# Side-chain swaps in a minibinder against a bacterial GNAT family N-acetyltransferase

The starting design is a helical minibinder of 87 residues that lays its second helix against a bacterial GNAT family N-acetyltransferase. All structures and binding effects described here are computed and would have to be confirmed by experiment.

Target: MESSSQPMVRPARAEDSGALSELFGQLGFPCSPTDVVERLGSVADLALVVALEASVRGVITLNVMPVLHRPAPVGRISALVVAANHRGLGLGRLLVAAAESELALRGCGLVEVTSNVQLEQAHAFYKAAGYELTSYRFKKELAAAPNNSSKPTPLRGAA

Starting design: MSEESEEEAFERMIEQFNEFYREFVKRVRKGEGNELERIVIAQYRLNRFREYLLKNGVTDEELIEAFIDAARKELEAAVKEVEEENQ

Folding the sequences together gives this model.
Amino acid sequence: MESSSQPMVRPARAEDSGALSELFGQLGFPCSPTDVVERLGSVADLALVVALEASVRGVITLNVMPVLHRPAPVGRISALVVAANHRGLGLGRLLVAAAESELALRGCGLVEVTSNVQLEQAHAFYKAAGYELTSYRFKKELAAAPNNSSKPTPLRGAA
Amino acid sequence: MSEESEEEAFERMIEQFNEFYREFVKRVRKGEGNELERIVIAQYRLNRFREYLLKNGVTDEELIEAFIDAARKELEAAVKEVEEENQ
Repeated sequence: MESSSQPMVRPARAEDSGALSELFGQLGFPCSPTDVVERLGSVADLALVVALEASVRGVITLNVMPVLHRPAPVGRISALVVAANHRGLGLGRLLVAAAESELALRGCGLVEVTSNVQLEQAHAFYKAAGYELTSYRFKKELAAAPNNSSKPTPLRGAA
Repeated sequence: MSEESEEEAFERMIEQFNEFYREFVKRVRKGEGNELERIVIAQYRLNRFREYLLKNGVTDEELIEAFIDAARKELEAAVKEVEEENQ
């Protein structure tokens, strides 16, 4: 039967940990399903998934950032990934639309994205979704990391 | 020091939902977004509002479901109006 071919967007759940582990790996941030469960316990309402036929095929992660100089918090999209074999189906647009809805519900007056991609495809995607390029992002590692770094650590919503 | 009563909190949450929901309905009536996006996001909003009420201590499940059903019917009516205008 074709009763559930429609995509569904919902908050991430602990049972999504396997699928999320794979999606974050595709984004370049390897982690175990156990790590995902632990992290969801602290930020569950700030990750949304899109599912097709009950299988998770994409994820968007969000932050709500109160800032002193603005009357309302700033929403931020910190990661967006759609499974490689399900791209081109509009799932990313659904995730962004749901993220905007969720951030508006949480009182955010604007949304920014911190995707540091040099690819024109990513810029075109966000421009088509109504986002404006307004600033550069600079980063600097501050951790007392091992002298022989074994792998890069992903950034998480630097401001 | 006075705190908001549960009834006042419920009314505020309903007003907040109605503000965002009406804005979505206006966009639907103007034909913004494709049909699939409208349906999926509306369902998302209804489910989030149910969870929001539960997290904020609204425990009367029959009242919650009646409100959600009324909101669903309003959305369905708005989508139907857009579809009939496009025929």

The site combines a target helix, spanning Arg93 to Arg106, with neighboring strands and a loop. The binder's Leu36, Val40 and Ile41 rest on the target's Pro7, Val9, Leu94, Ala97 and Ala98, while its Tyr44 reaches across both helix and strands. Binder Glu37, Arg48 and Lys55 form salt bridges with target Arg93, Glu102 and Asp45, respectively, and binder Gln43 and Arg45 hydrogen-bond to target Gln6 and Ser101.

Every swap is in the binder. Each trial is compared with the baseline, the best design up to that point.

## Trial 1: Phe20Leu/Glu37Lys/Arg48Tyr/Glu51Lys

This combination is predicted to bind far more weakly, and it yields no reliable bound structure. Glu37Lys puts a positive charge where an acid paired with target Arg93, and Arg48Tyr removes the charge that paired with target Glu102. Either could be costly. Binder Phe20 has no stable contact in the baseline and Glu51 only grazes target Pro11, but the four effects cannot be separated.

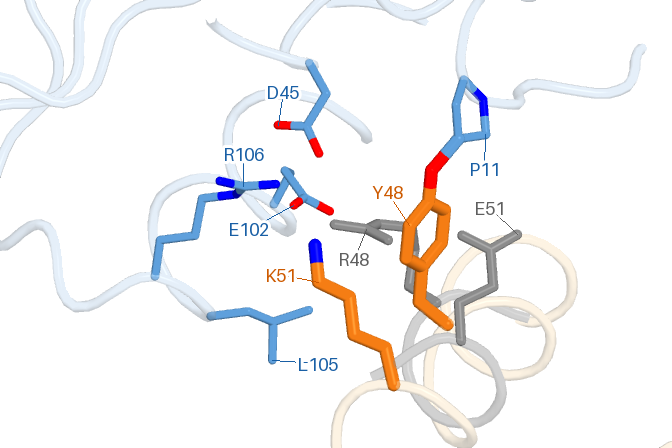
Arg48Tyr and Glu51Lys near target Pro11, Glu102 and Arg106, with old side chains in gray, new ones in orange and target residues in blue. Dashes in these pictures mark polar contacts in a single prediction; the text follows the consensus of the predictions, so the two can differ.

## Trial 2: Arg45Asn/Arg48Tyr

The pair is expected to hurt, and the binder's placement becomes uncertain. In the baseline, Arg45 hydrogen-bonds to target Ser101, including its backbone, and Arg48 pairs with target Glu102. Asparagine may be too short to do the first job, and tyrosine lacks the charge for the second.

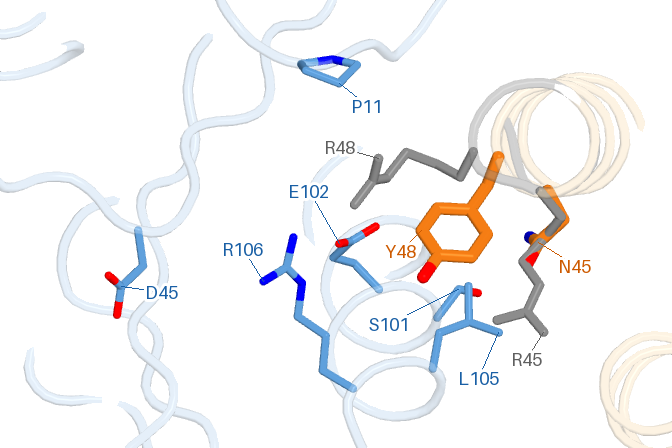
Arg45Asn and Arg48Tyr with target Ser101, Glu102, Leu105 and Arg106.

## Trial 3: Tyr44Ala

On its own, this swap is expected to hurt severely. Tyr44 lies against the target's Val9, Arg10, Leu48, Ala98 and Glu102, and also hydrogen-bonds to Glu102. Alanine discards both ring and hydroxyl, leaving no dependable model of the complex. The tyrosine appears to be an anchor spanning the target's helix and strands.

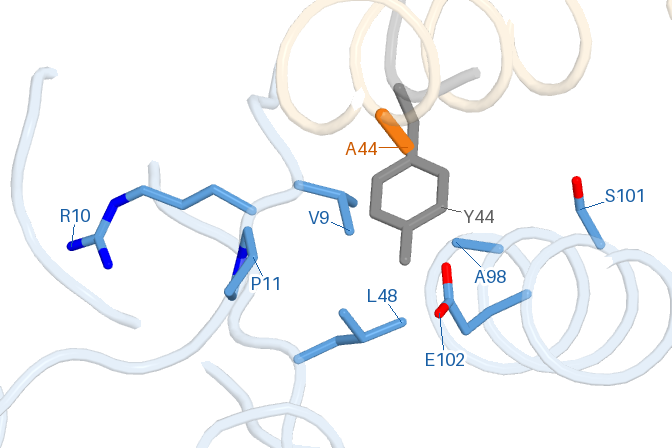
Tyr44Ala among target Val9, Arg10, Leu48, Ala98 and Glu102.

## Trial 4: Glu4Met/Arg45Ile

With these two swaps the design is predicted to bind more tightly. Ile45 packs against target Ser101, replacing the arginine's hydrogen bonds with a compact nonpolar contact. Binder Phe20 now meets Ser101 too, and binder Arg48 adds packing to its salt bridge with target Glu102.

Position 4 makes no lasting contact as either residue, so Ile45 is the likelier cause, although it is not tested alone. Exposed hydrogen bonds compete with water and may be worth less than close packing. Both swaps enter the baseline.

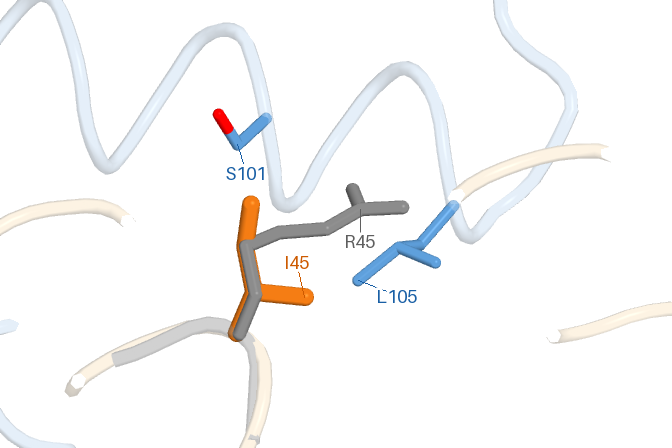
Arg45Ile beside target Ser101 and Leu105.

## Trial 5: Phe20Leu/Tyr44Glu

Much weaker binding is predicted here, with no trustworthy docking position. Binder Phe20 now covers target Ser101, Ala104 and Leu105, and leucine offers a smaller surface. Glutamate at 44 would bring a negative charge into a largely nonpolar site beside target Glu102. That seems a serious mismatch, though both swaps may contribute.

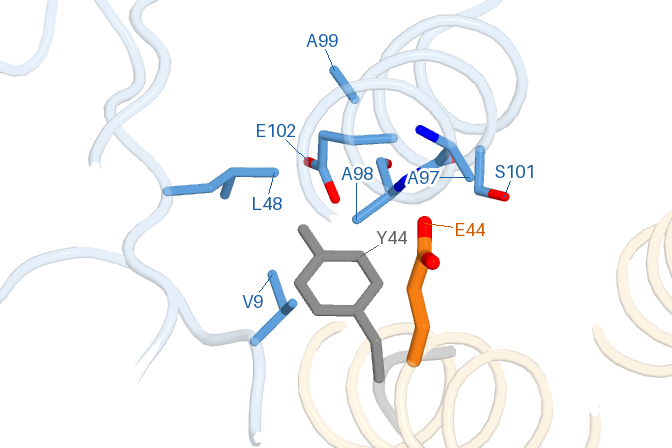
Tyr44Glu, laid onto the baseline's pose, near target Val9, Leu48, Ala98 and Glu102.

## Trial 6: Phe20Leu/Leu36Phe/Val40Leu/Arg48Ala

These swaps are expected to hurt greatly. In the baseline, Leu36 touches target Pro7, and Val40 fits against target Gln6, Pro7 and Leu94. Enlarging both may crowd this end of the interface, while the other swaps remove the Phe20 ring and the salt bridge to target Glu102. No clear bound arrangement emerges to distinguish these explanations.

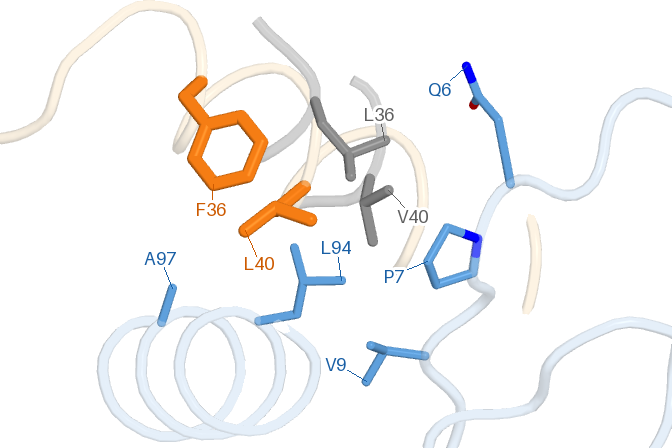
Leu36Phe and Val40Leu near target Gln6, Pro7, Val9 and Leu94.

## Trial 7: Tyr44Arg/Arg48His

The variant is predicted to bind far more weakly, and its position on the target is unresolved. Arginine at 44 could in principle pair with target Glu102, but its flexible, charged chain is probably a poor substitute for a ring against target Val9 and Leu48. Histidine at 48, shorter and mostly neutral, is unlikely to preserve the existing salt bridge.

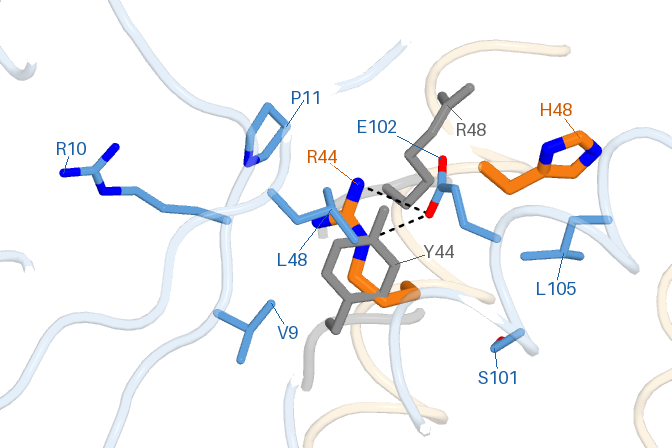
Tyr44Arg and Arg48His with target Val9, Leu48, Glu102 and Leu105.

## Trial 8: Glu23Trp

This single swap is expected to help. Glu23, on the binder's first helix, has no steady partner, whereas tryptophan lies across target Glu100, Ser101 and Ala104. Small side chains such as serine and alanine leave room for a broad ring to approach a helix, which probably explains the gain. Removing an acid near target Glu100 may also contribute.

Elsewhere, binder Leu36 moves from target Pro7 to Leu94, and binder Phe20 and Ile41 lose touch with target Ser101 and Ala98, respectively. Trp23 joins the baseline.

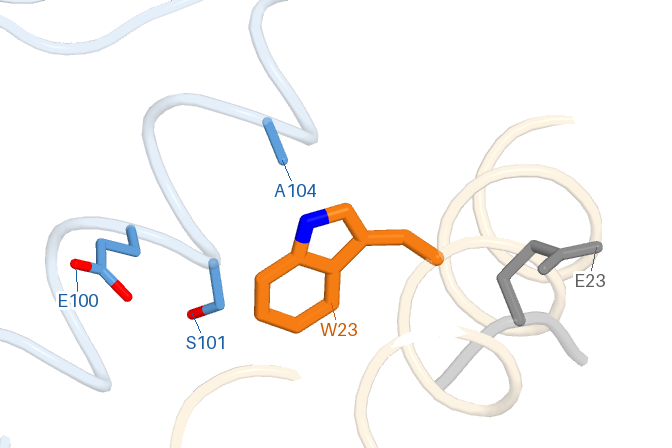
Glu23Trp beside target Glu100, Ser101 and Ala104.

## Trial 9: Arg27Ile/Glu37Ser/Val40Ala/Tyr44Phe

Together these are expected to hurt badly, and the complex cannot be modelled with confidence. Binder Arg27 and Glu37 give up the charges that pair with target Glu100 and Arg93. Alanine at 40 offers less surface to target Val9 and Leu94, and phenylalanine at 44 cannot hydrogen-bond to target Glu102. With so much removed, the value of the tyrosine's hydroxyl remains unknown.

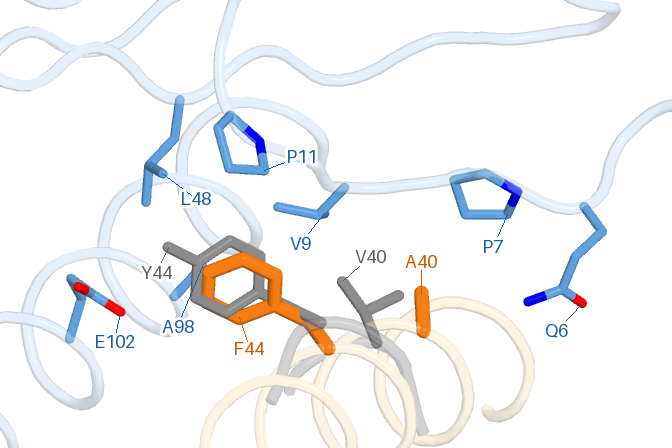
Val40Ala and Tyr44Phe near target Val9, Leu48, Ala98 and Glu102.

## Trial 10: Glu37Asp/Ile39Val

Shortening these two side chains is predicted to weaken binding greatly. Yet Asp37 keeps both the salt bridge to target Arg93 and the packing on target Leu94, and Val39 brushes target Gln6 just as isoleucine does. Only the contact between binder Leu36 and target Leu94 disappears, so the contacts do not explain the size of the loss. Both new residues are less favorable in helices, which could play a part.

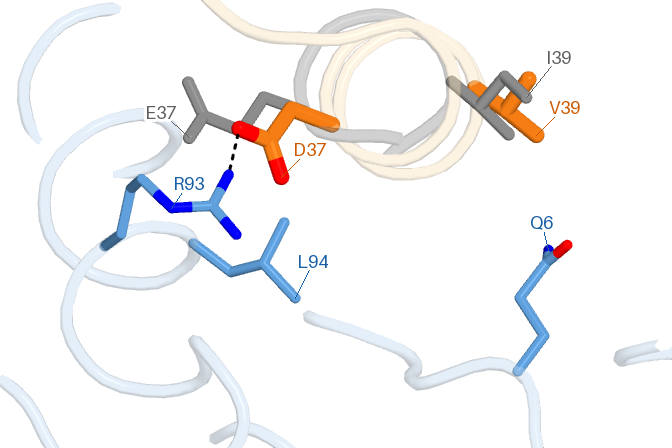
Glu37Asp and Ile39Val with target Gln6, Arg93 and Leu94.

## Trial 11: Arg27His

The design with histidine is predicted to bind more weakly. Arg27 reaches from the first helix to form a salt bridge with target Glu100, while His27 finds no lasting partner. Because nothing else is swapped, this suggests that the position benefits from a long, positively charged side chain.

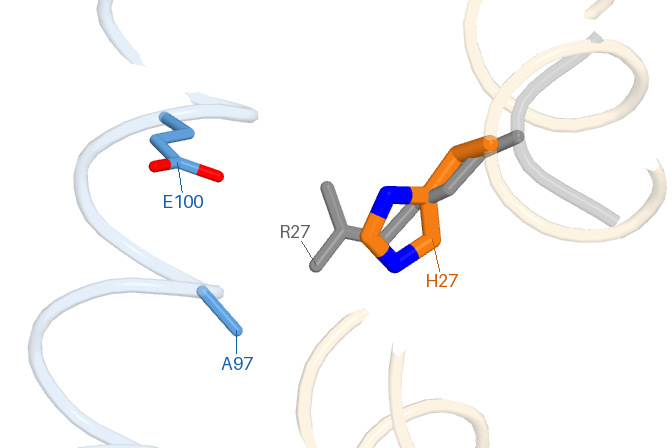
Arg27His near target Ala97 and Glu100.

## Trial 12: Glu19Ile/Ile39Glu/Ile41Val/Lys55Ala

Tighter binding is predicted for this set. Ile19 packs against target Leu105, giving a nonpolar partner where glutamate made no stable contact. Val41 touches both target Ala97 and Ala98, whereas the baseline's isoleucine touches only Ala97. Binder Phe20 regains target Ser101, and binder Leu36 leaves target Leu94.

Position 39 still only skims target Gln6. Lys55 has already lost its original salt bridge, and Ala55 makes no steady contact either. The packing at 19 and 41 is a plausible source of the gain, but no swap is isolated. All four pass into the baseline.

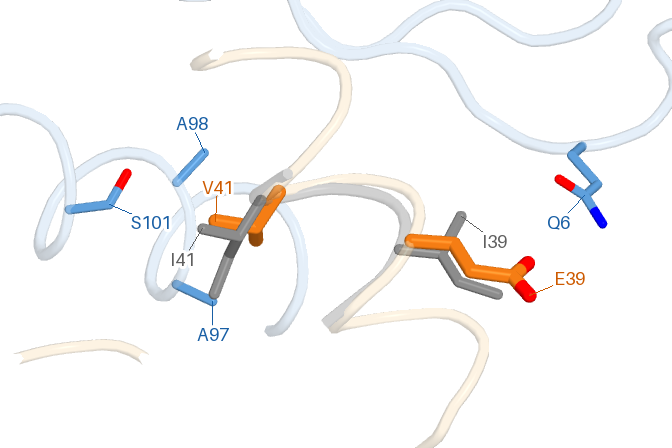
Ile41Val and Ile39Glu with target Gln6, Ala97, Ala98 and Ser101.

## Trial 13: Ile19Leu/Leu36Thr/Val41Leu/Arg48Tyr

This set is expected to hurt substantially. The leucines at 19 and 41 keep their predecessors' partners, but Thr36 loses target Gln6, and Tyr48 loses both the salt bridge to target Glu102 and the packing on Glu102 and Leu105. Binder Tyr44 also stops packing on Glu102, and binder Ile45 comes away from target Ser101 and Leu105. Losses cluster around position 48, which makes that swap a suspect without establishing it as the cause.

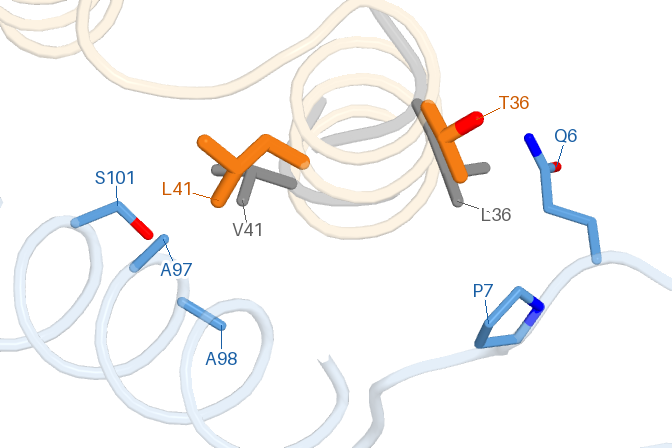
Val41Leu and Leu36Thr near target Gln6, Pro7, Ala97 and Ala98.

## Trial 14: Val40Trp

Tryptophan here is predicted to make binding much weaker. It hydrogen-bonds to target Gln6 and packs on Pro7 and Leu94, but gives up the valine's contact with target Val9. Binder Leu36, Val41 and Tyr44 lose their packing on target Gln6, Ala98 and Glu102, respectively. The bulky ring seems to wedge the helix away from its seat, so its new contacts come at its neighbors' expense.

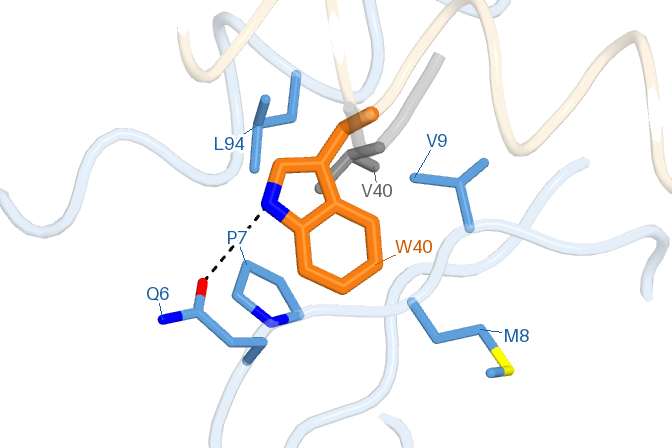
Val40Trp among target Gln6, Pro7, Val9 and Leu94.

## Trial 15: Arg27His

Repeated on the newer baseline, this swap is again expected to hurt. The salt bridge to target Glu100 vanishes, and binder Ile45 loses target Leu105. Binder Glu32 also now lies close to Glu100, suggesting that the arginine may offset repulsion between the two acids.

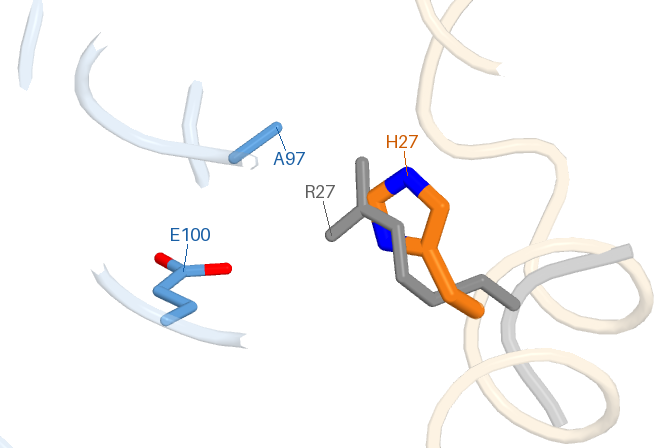
Arg27His with target Ala97 and Glu100.

## Trial 16: Glu32Gln

Predicted binding is essentially unchanged. Position 32 lies in a binder loop and makes no steady target contact as either acid or amide. With Arg27 present, its charge seems to matter little, and the baseline keeps Glu32.

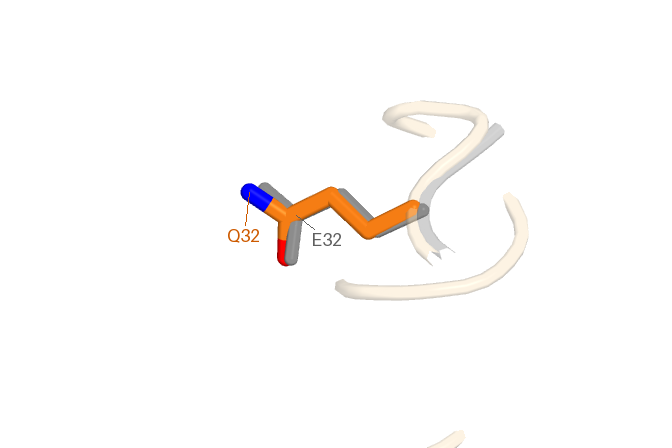
Glu32Gln, with no target residue close enough to be drawn.

## Trial 17: Tyr44Val

Valine at this position is predicted to bind far more weakly. It touches the target helix at Ala98, Ser101 and Glu102, but loses the strand residues Val9, Arg10 and Leu48, along with the hydrogen bond to Glu102. The binder shifts: its Phe20, Leu36 and Val40 find new contacts, while Ile19, Phe20 and Trp23 lose old ones. A nonpolar side chain apparently needs the tyrosine's reach to hold the helix in place.

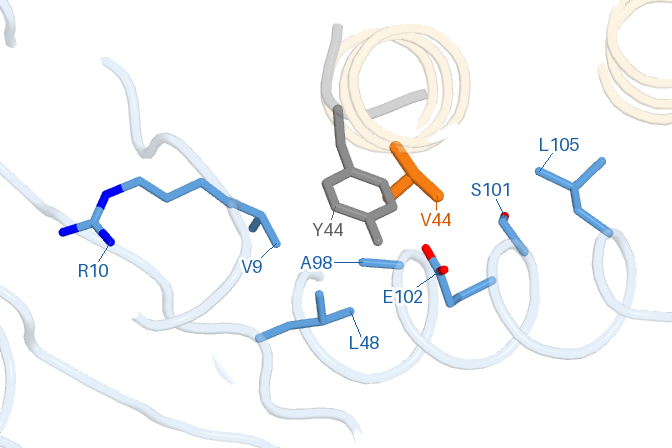
Tyr44Val among target Val9, Arg10, Leu48, Ala98 and Glu102.

## The resulting design

The best design comes from trial 12 and carries Glu4Met/Glu19Ile/Glu23Trp/Ile39Glu/Ile41Val/Arg45Ile/Lys55Ala. It is predicted to bind far more tightly than the starting design, and its interface is modelled with confidence.

Final design: MSEMSEEEAFERMIEQFNIFYRWFVKRVRKGEGNELEREVVAQYILNRFREYLLANGVTDEELIEAFIDAARKELEAAVKEVEEENQ

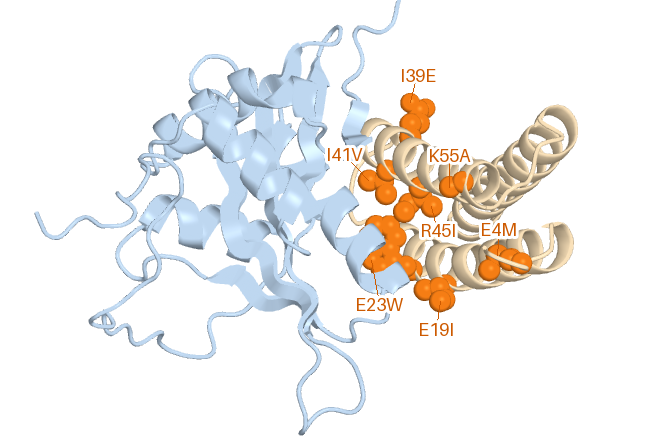
The final complex, with the target in pale blue, the binder in pale orange and side chains that differ from the start as orange spheres.

## What this target wants from a binder

The predictions favor a tyrosine at binder position 44, spanning target Val9, Arg10, Leu48 and Ala98 and hydrogen-bonding to Glu102. Beside it, they favor compact nonpolar residues: Val40 against target Val9 and Leu94, Val41 against Ala97 and Ala98, and Ile45 against Ser101 and Leu105. Binder Leu36 and Glu37 complete this face at target Gln6 and Leu94.

The binder's first helix widens the interface, with Trp23 over target Glu100, Ser101 and Ala104, Phe20 on Ser101, and Gln16 and Ile19 on Leu105. Long positive side chains suit the two target glutamates, with binder Arg27 paired to Glu100 and Arg48 to Glu102. The evidence is firmer for Arg27, since Arg48 is never swapped alone.

The predictions argue against shrinking position 44, putting a bulky ring at 40 or breaking the salt bridge at 27. Less directly, they discourage charge at 44 and the replacement of Phe20, Glu37 or Arg48. Added bulk is favored where it covers unused surface at the edge of the site, while the closely packed center appears to have little room to spare.